Minibinder design against an ECF sigma factor from Sphingobacteriaceae

The target was an RNA polymerase sigma-70 factor of the ECF subfamily from Sphingobacteriaceae, a class of protein that directs bacterial RNA polymerase to particular promoters.

Target sequence: MSKGLINEKHLITSLNNGDESAFVKLFEMYAPVLQSFMLKLKVDSEDVNDTVQQTFLKVWENREKLDPNVPLKNYIITIAKNDLYNKVQRSIVAKKHNDLLGSRHQVFEPSFSDLTKVLNEILDSLPEKRAKVFKMSRIEGYSNKEIAQELGISKSTVENHINNSSAIIKKLLKNFGFWTTSLFFLILP

The site comprised a helical surface around Leu41, Lys81 and Tyr85, another around Phe112, Leu119 and Ile169, and a largely hydrophobic C-terminal loop from Phe178 to Pro189. The 65-residue binder laid its second helix on the former surface and its first helix on the latter, and both reached the loop.

Starting binder: SNYSKEELKDILYVVKLYKGMPETVLDNEEEKGREEDKEDIEILKYNIIALKIDEMEVIEMIKEA

Co-folded model of the target and the binder:
């Protein structure tokens, strides 16, 4: 059994009882974990700092309910995810308000089925080779070098396909209001 | 919560597609260094963050299914 897990159980038990020293130690252990998680998501540094603060405020507020047998990492990541979702929702609400005041395009409120159809239509509107390059890059996770090797074309040809796809996708996404619409509703009921 | 493994794989494809299209646009816009459409780009970044989280959750659900 890992020594770190035994030490964490003791710290959480002390934290249940309001031990501020245990809280500080848990913060020092997990603040870098949260920062690394959000860096991978490309969250801006100010939002990183705010979410770390909000997460640990919630850890302190809920200290009596923490289960020492459940890794604190999972709880901390869940709180951070929820805070980030709330930031996304607030940004989208602010944008919808400004669009309504400016008499802009109708805000699209998609269902899962509707948006899947729109996205597949966008993909189908790309030339066959561009669609394949896009799928290899974004869905299958291939690098441009790997795509070039697999398809037997130059790396600059792969880059041209991606650049040309970007222009088409940008136009279609704007026409459907894609990036002014909350997308996370499709997965979370 | 009551999705089969195959349904979760279909959902993962859609999440990846939803994420990949705006990612492609965002990467191209950042390469150009333009400040045009700053508000739209910021909302795009937030949506991509949420979709990355959704992707991680669906992947975990597939492992547990």
């Amino acid at each position: 059994m890992s020594k770190g897990l035994i030490n964490e159980k003791h710290l959480i038990t002390s934290l249940n009882n309001g031990d501020e020293s245990a809280f500080v130690k848990l913060f020092e252990m997990y603040a870098p974990v949260l920062q690394s998680f959000m860096l991978k998501l490309k969250v801006d540094s100010e939002d990183v700092n705010d979410t770390v603060q909000q997460t640990f405020l919630k850890v302190w507020e809920n200290r009596e309910k923490l289960d020492p047998n459940v890794p604190l990492k999972n709880y901390i990541i869940t709180i951070a995810k929820n805070d980030l979702y709330n930031k996304v929702q607030r940004s989208i609400v602010a944008k919808k308000h400004n669009d309504l005041l400016g008499s802009r395009h109708q805000v699209f409120e998609p269902s899962f089925s509707d948006l899947t159809k729109v996205l597949n239509e966008i993909l189908d509107s790309l030339p066959e080779k561009r669609a394949k390059v896009f799928k290899m890059s974004r869905i299958e996770g291939y690098s441009n070098k790997e795509i070039a090797q697999e398809l037997g074309i130059s790396k600059s040809t792969v880059e041209n396909h991606i650049n040309n796809s970007s222009a088409i996708i940008k136009k279609l996404l704007k026409n459907f209001g894609f990036w002014t619409t909350s997308l996370f509703f499709l997965i979370l009921p | 919560s009551n999705y089969s493994k195959e349904e979760l794989k279909d959902i993962l494809y859609v999440v990846k597609l939803y994420k990949g299209m705006p990612e492609t646009v965002l990467d191209n816009e950042e390469e150009k260094g333009r400040e045009e459409d700053k508000e739209d780009i910021e909302i795009l970044k937030y949506n991509i963050i949420a979709l990355k989280i959704d992707e991680m959750e669906v992947i975990e659900m597939i492992k547990e299914a």

None of these binders was made or assayed, so all structures and effects on binding are predictions. Each trial was compared with the parent sequence, the best design up to that point.

Trial 1. N47V was a far poorer predicted binder and was dropped. In the binder's second helix, Asn47 had hydrogen-bonded to the backbone of target Thr181 and rested against Leu183. Valine cannot make that bond, and its β-branched shape suits helices poorly. The variant could not be placed reliably on the target, so the cause remained uncertain.

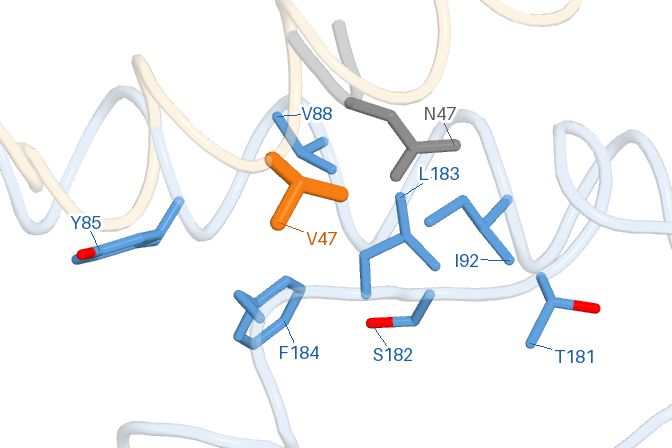
N47V overlaid on the parent's pose near target Thr181 and Leu183, with the old side chain gray, the new one orange and target residues blue. Here and below, any dashes link polar atoms that lie close in one sampled model; the text counts only contacts that most of the models share.

Trial 2. I11F/P22L/I49A outperformed the parent sequence in silico and replaced it. In the first helix, Phe11 kept isoleucine's contact with target Phe112 and also reached Leu188. Leu22 only grazed target Leu173 and Phe178, where proline had packed, while Ala49 gave up target Leu41 and Val43. The larger aromatic side chain or the removal of a helix proline may have helped, but the pose shifted and no substitution was tested alone.

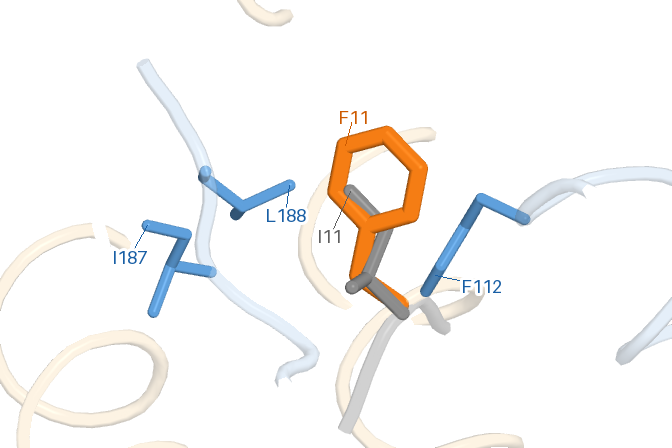
I11F with target Phe112, Ile187 and Leu188.

Trial 3. N47W left the modelled interaction about as strong as before and was not kept. Binder Asn47, which by then lay against target Phe184, gave way to an indole touching Val88, Trp179 and Thr181. The position evidently had room for bulk, though contacts lost by binder Tyr3, Tyr18 and Ile43 may have offset any gain.

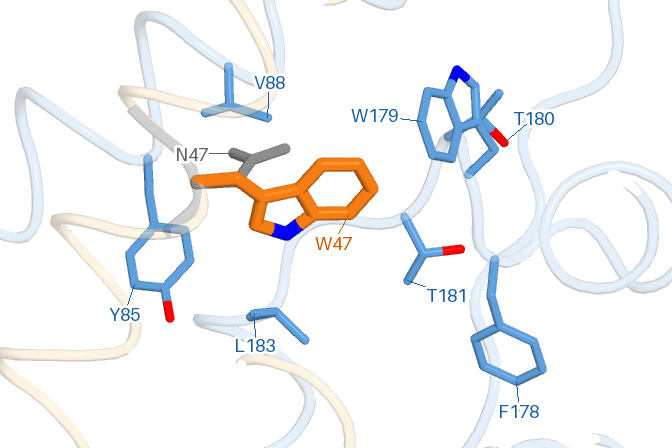
N47W near target Val88, Trp179 and Thr181, with the old binder overlaid on the new pose.

Trial 4. With D54R the modelled interaction got stronger, and the variant became the parent sequence. In the second helix, Asp54 had formed a salt bridge with target Lys81 and a hydrogen bond to the Leu186 backbone. Arginine lost the bridge but still bonded to that backbone and added packing against Ile187. Its long aliphatic stem and hydrogen-bond donors plausibly suited a loop offering both nonpolar side chains and backbone carbonyls.

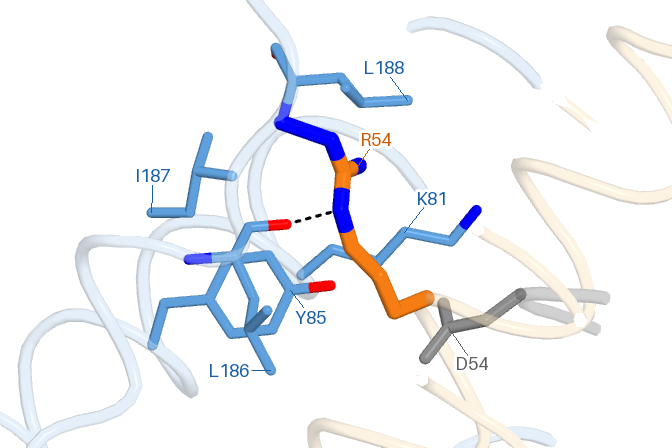
D54R with target Lys81, Leu186 and Ile187.

Trial 5. D27E made no appreciable difference in silico, and the parent sequence stood. Either acid at this first-helix position formed a salt bridge with target Arg138, so the extra methylene apparently added little.

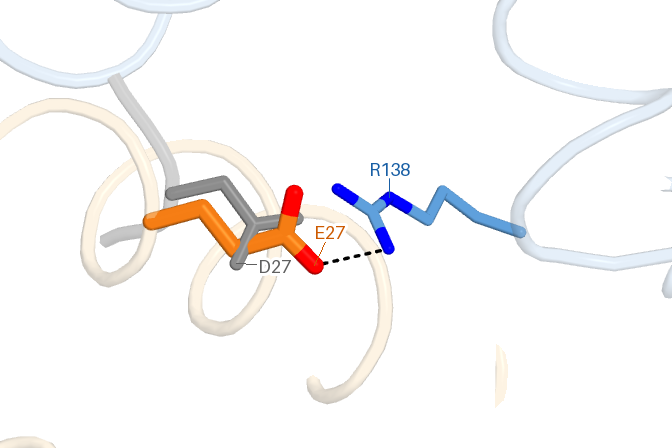
D27E beside target Arg138.

Trial 6. K16V/M21L/D27E/E42K was a better predicted binder, and all four substitutions were carried forward. Val16 packed against target Ile139 as lysine had, without bringing a charge to it. Leu21 retained methionine's contacts with target Leu119, Ile122, Phe134 and Ile169, though not Leu123. Glu27 kept the bridge to target Arg138, and Lys42 brushed target Asp47, where glutamate had made no lasting contact. Because D27E alone had been neutral, the gain probably came from among the others.

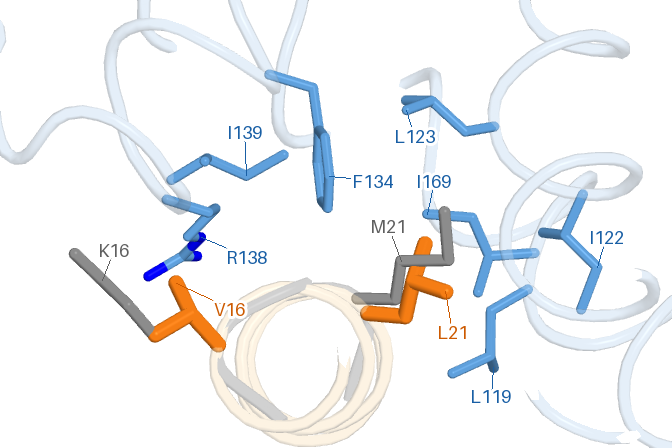
M21L and K16V with target Leu119, Ile122, Phe134, Ile139 and Ile169.

Trial 7. R54G underperformed in silico and was discarded. In this parent sequence, Arg54 hydrogen-bonded to target Tyr85 and the backbones of Phe184 and Ile187, and packed along Phe184, Ile187 and Leu188. Glycine preserved none of this and may also have loosened the helix. Like trial 4, the result suggested that arginine's reach into the loop mattered.

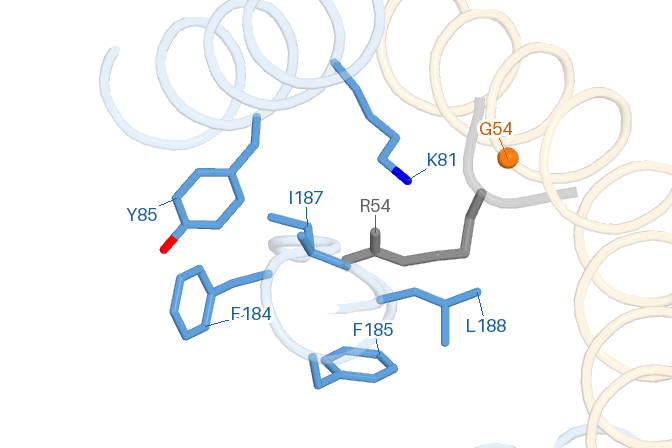
R54G with target Tyr85, Phe184, Ile187 and Leu188.

Trial 8. V14I/E23K/I43E weakened the modelled interaction and was set aside. Ile14 kept valine's contacts with target Phe112, Leu115 and Thr116 but lost Ile187. Position 23 barely reached target Arg138 with either charge. Glu43 added hydrogen bonds to target Ser91 and Thr180 and formed a salt bridge with Lys95, while binder Asp40 lost its own bridge to that lysine. The two acids may have competed, although the substitutions were not separated.

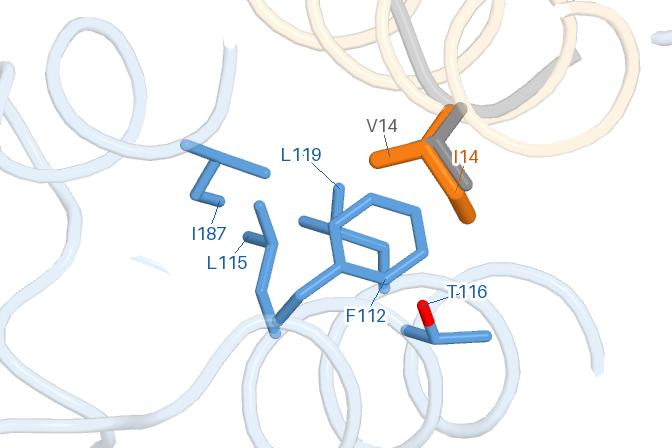
V14I with target Phe112, Leu115, Thr116 and Ile187.

Trial 9. Y3W/Y18V/E31Y/D40G was a much poorer predicted binder and was not retained. Binder Tyr18 had packed on target Leu115, Leu119 and Leu183 and bonded to the Thr181 backbone, whereas valine reached only Leu119 and Leu186. Trp3 lost tyrosine's hold on target Leu188 and Pro189, Gly40 lost aspartate's links to target Lys95, Trp179 and Thr180, and Tyr31 found no stable partner. Loosening several attachments to the loop at once was a likely cause.

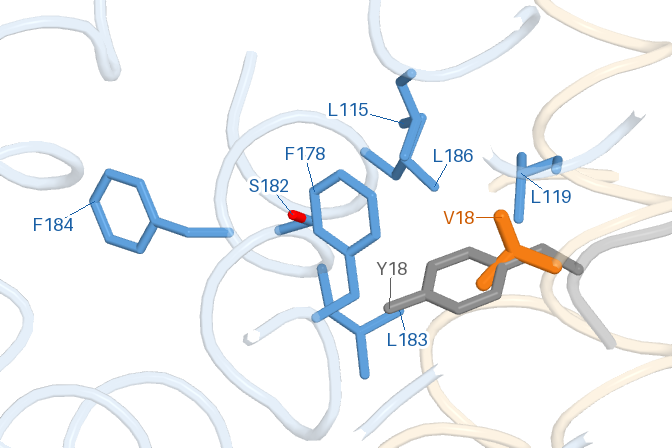
Y18V with target Leu115, Leu119, Leu183 and Leu186.

Trial 10. L21W/E23D/L44V/N47T underperformed by a wide margin in silico, leaving the parent sequence in place. The pose shifted, and Trp21 left target Leu119, Ile122 and Phe134 to lie against Leu101, Ser166, Ile169 and Leu173, suggesting that it was too large for leucine's pocket. Val44 lost leucine's packing on target Trp179, Thr47 lost asparagine's hydrogen bond to target Ser182, and Asp23 made no lasting contact. The blame could not be assigned to one substitution.

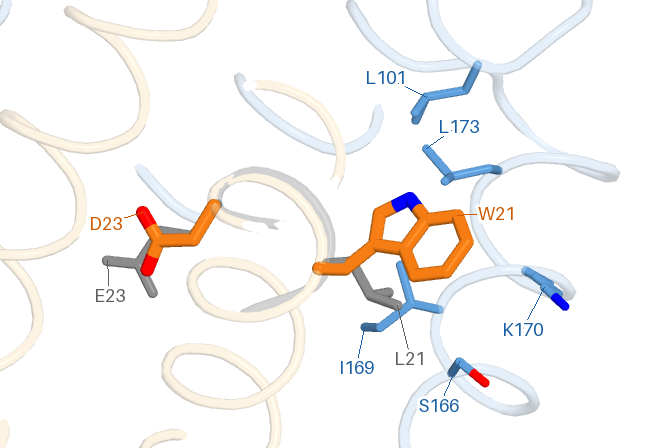
L21W and E23D near target Leu101, Ser166, Ile169 and Leu173, with the old binder overlaid on the new pose.

Trial 11. Y18W/I53Y/E57W made the modelled interaction much weaker and was dropped. Trp18 remained against target Leu115 and Leu119 but lost tyrosine's bond to the Thr181 backbone. Binder Ile53 had nestled among target Phe37, Leu41, Lys81 and Leu84, whereas tyrosine only skimmed Phe37 and Lys81. Trp57 forfeited glutamate's bridge to target Lys81. The pose moved, perhaps because the added bulk kept the helices from seating.

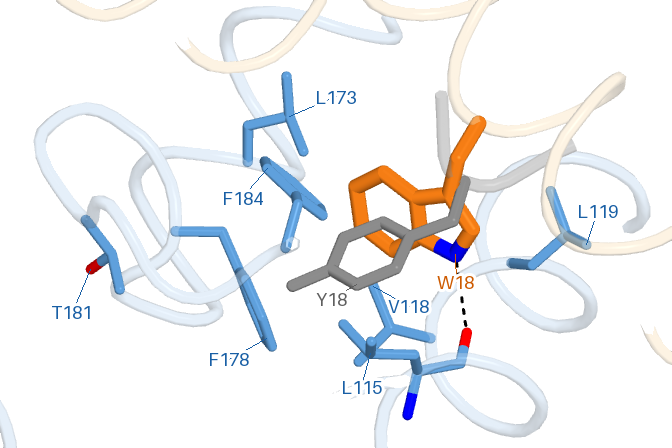
Y18W with target Leu115, Val118, Leu119, Leu173 and Phe178.

Trial 12. F11I/L21K/L22I proved a far poorer predicted binder and was discarded. No dependable pose emerged, so any explanation rested on the parent's contacts. Lys21 would have put a charge among target Leu119, Ile122, Phe134 and Ile169, the likeliest penalty. Ile11 removed the ring spanning target Phe112 and Ile187 to Pro189, while Ile22 replaced a leucine that scarcely met the target.

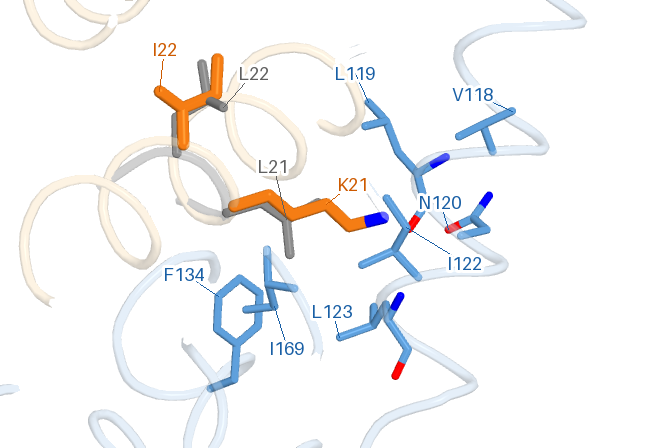
L21K and L22I overlaid on the parent's pose near target Leu119, Ile122, Phe134 and Ile169.

Trial 13. V15P/K42Q/V58T underperformed in silico and was not kept. Pro15 lost valine's packing on target Ile187 and could have distorted the first helix. The more polar Thr58 lost valine's contact with target Leu188. Gln42, like lysine, stayed marginal near target Asp47, so the losses along the loop seemed the more plausible explanation.

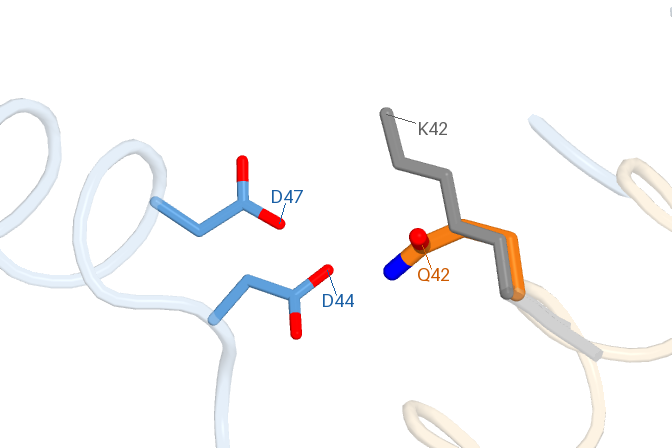
K42Q near target Asp44 and Asp47.

Trial 14. With F11S/Y46Q/A50F/I53H the modelled interaction got weaker, and the parent sequence was retained. Ser11 and His53 lost the hydrophobic contacts of their predecessors, and Gln46 lost tyrosine's hydrogen bond to target Asp47 and packing on Leu84, Lys87 and Val88. In a shifted pose, Phe50 touched target Leu183, Phe184 and Ile187 but left Tyr85. Its added surface apparently did not make up for the polar replacements.

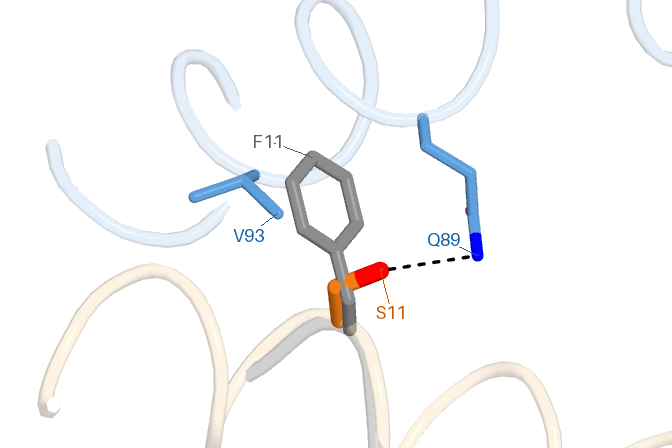
F11S with target Gln89 and Val93, with the old binder overlaid on the new pose.

Trial 15. E57A was a poorer predicted binder and was dropped. Binder Glu57 had packed against target Lys81 and formed a salt bridge with it. Alanine did neither, the pose shifted, and binder Phe11 lost target Ile187 and Pro189. This single substitution suggested that the ion pair helped position the whole binder.

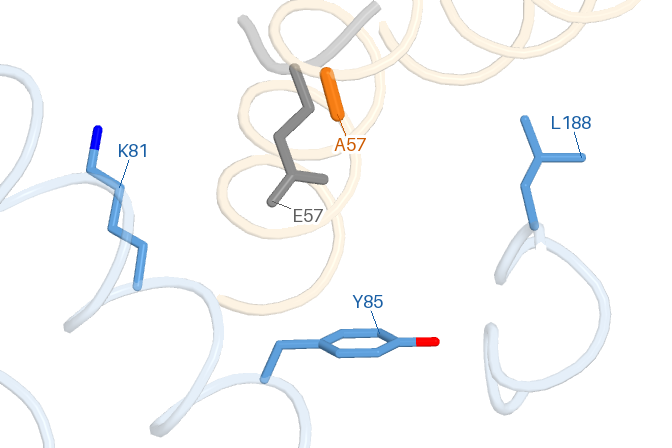
E57A with target Lys81, Tyr85 and Leu188.

The best design overall came from trial 6 and carried I11F/K16V/M21L/P22L/D27E/E42K/I49A/D54R. It was a far better predicted binder than the starting design, with a confidently modelled interface.

Final binder: SNYSKEELKDFLYVVVLYKGLLETVLENEEEKGREEDKEDIKILKYNIAALKIREMEVIEMIKEA

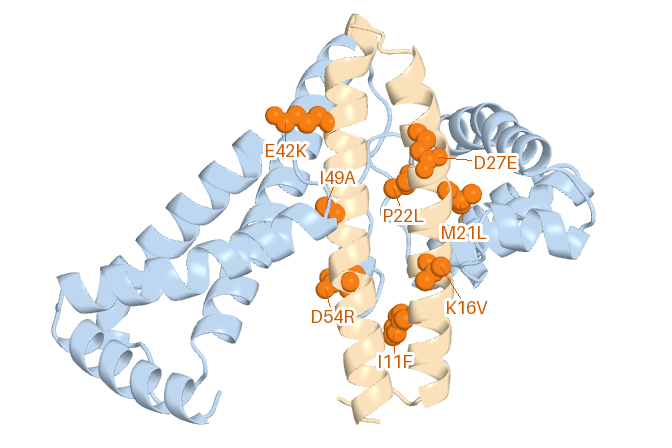
The final complex, with the target pale blue, the binder pale orange and side chains that differ from the start as orange spheres.

The clearest preferences in the predictions, supported by single substitutions, were arginine at binder position 54, reaching the target's C-terminal loop, and glutamate at 57, paired with target Lys81. Position 27 accepted either acid opposite target Arg138. Position 47 accepted asparagine or tryptophan, while variants with β-branched residues there fared badly.

On the less direct evidence of combined substitutions, the predictions favored phenylalanine at binder position 11 between target Phe112 and the loop, tyrosine at 18 against target Leu115 and Leu119, leucine at 21 beside target Ile122 and Phe134, and isoleucine at 53 against target Phe37 and Leu41. Binder Tyr3, Val15, Asp40, Tyr46 and Val58 supplied further contacts worth preserving. The predictions disfavored charge or extra bulk at 21, large aromatic or polar replacements at 53, proline within the first helix, and trimming the side chains that held the loop.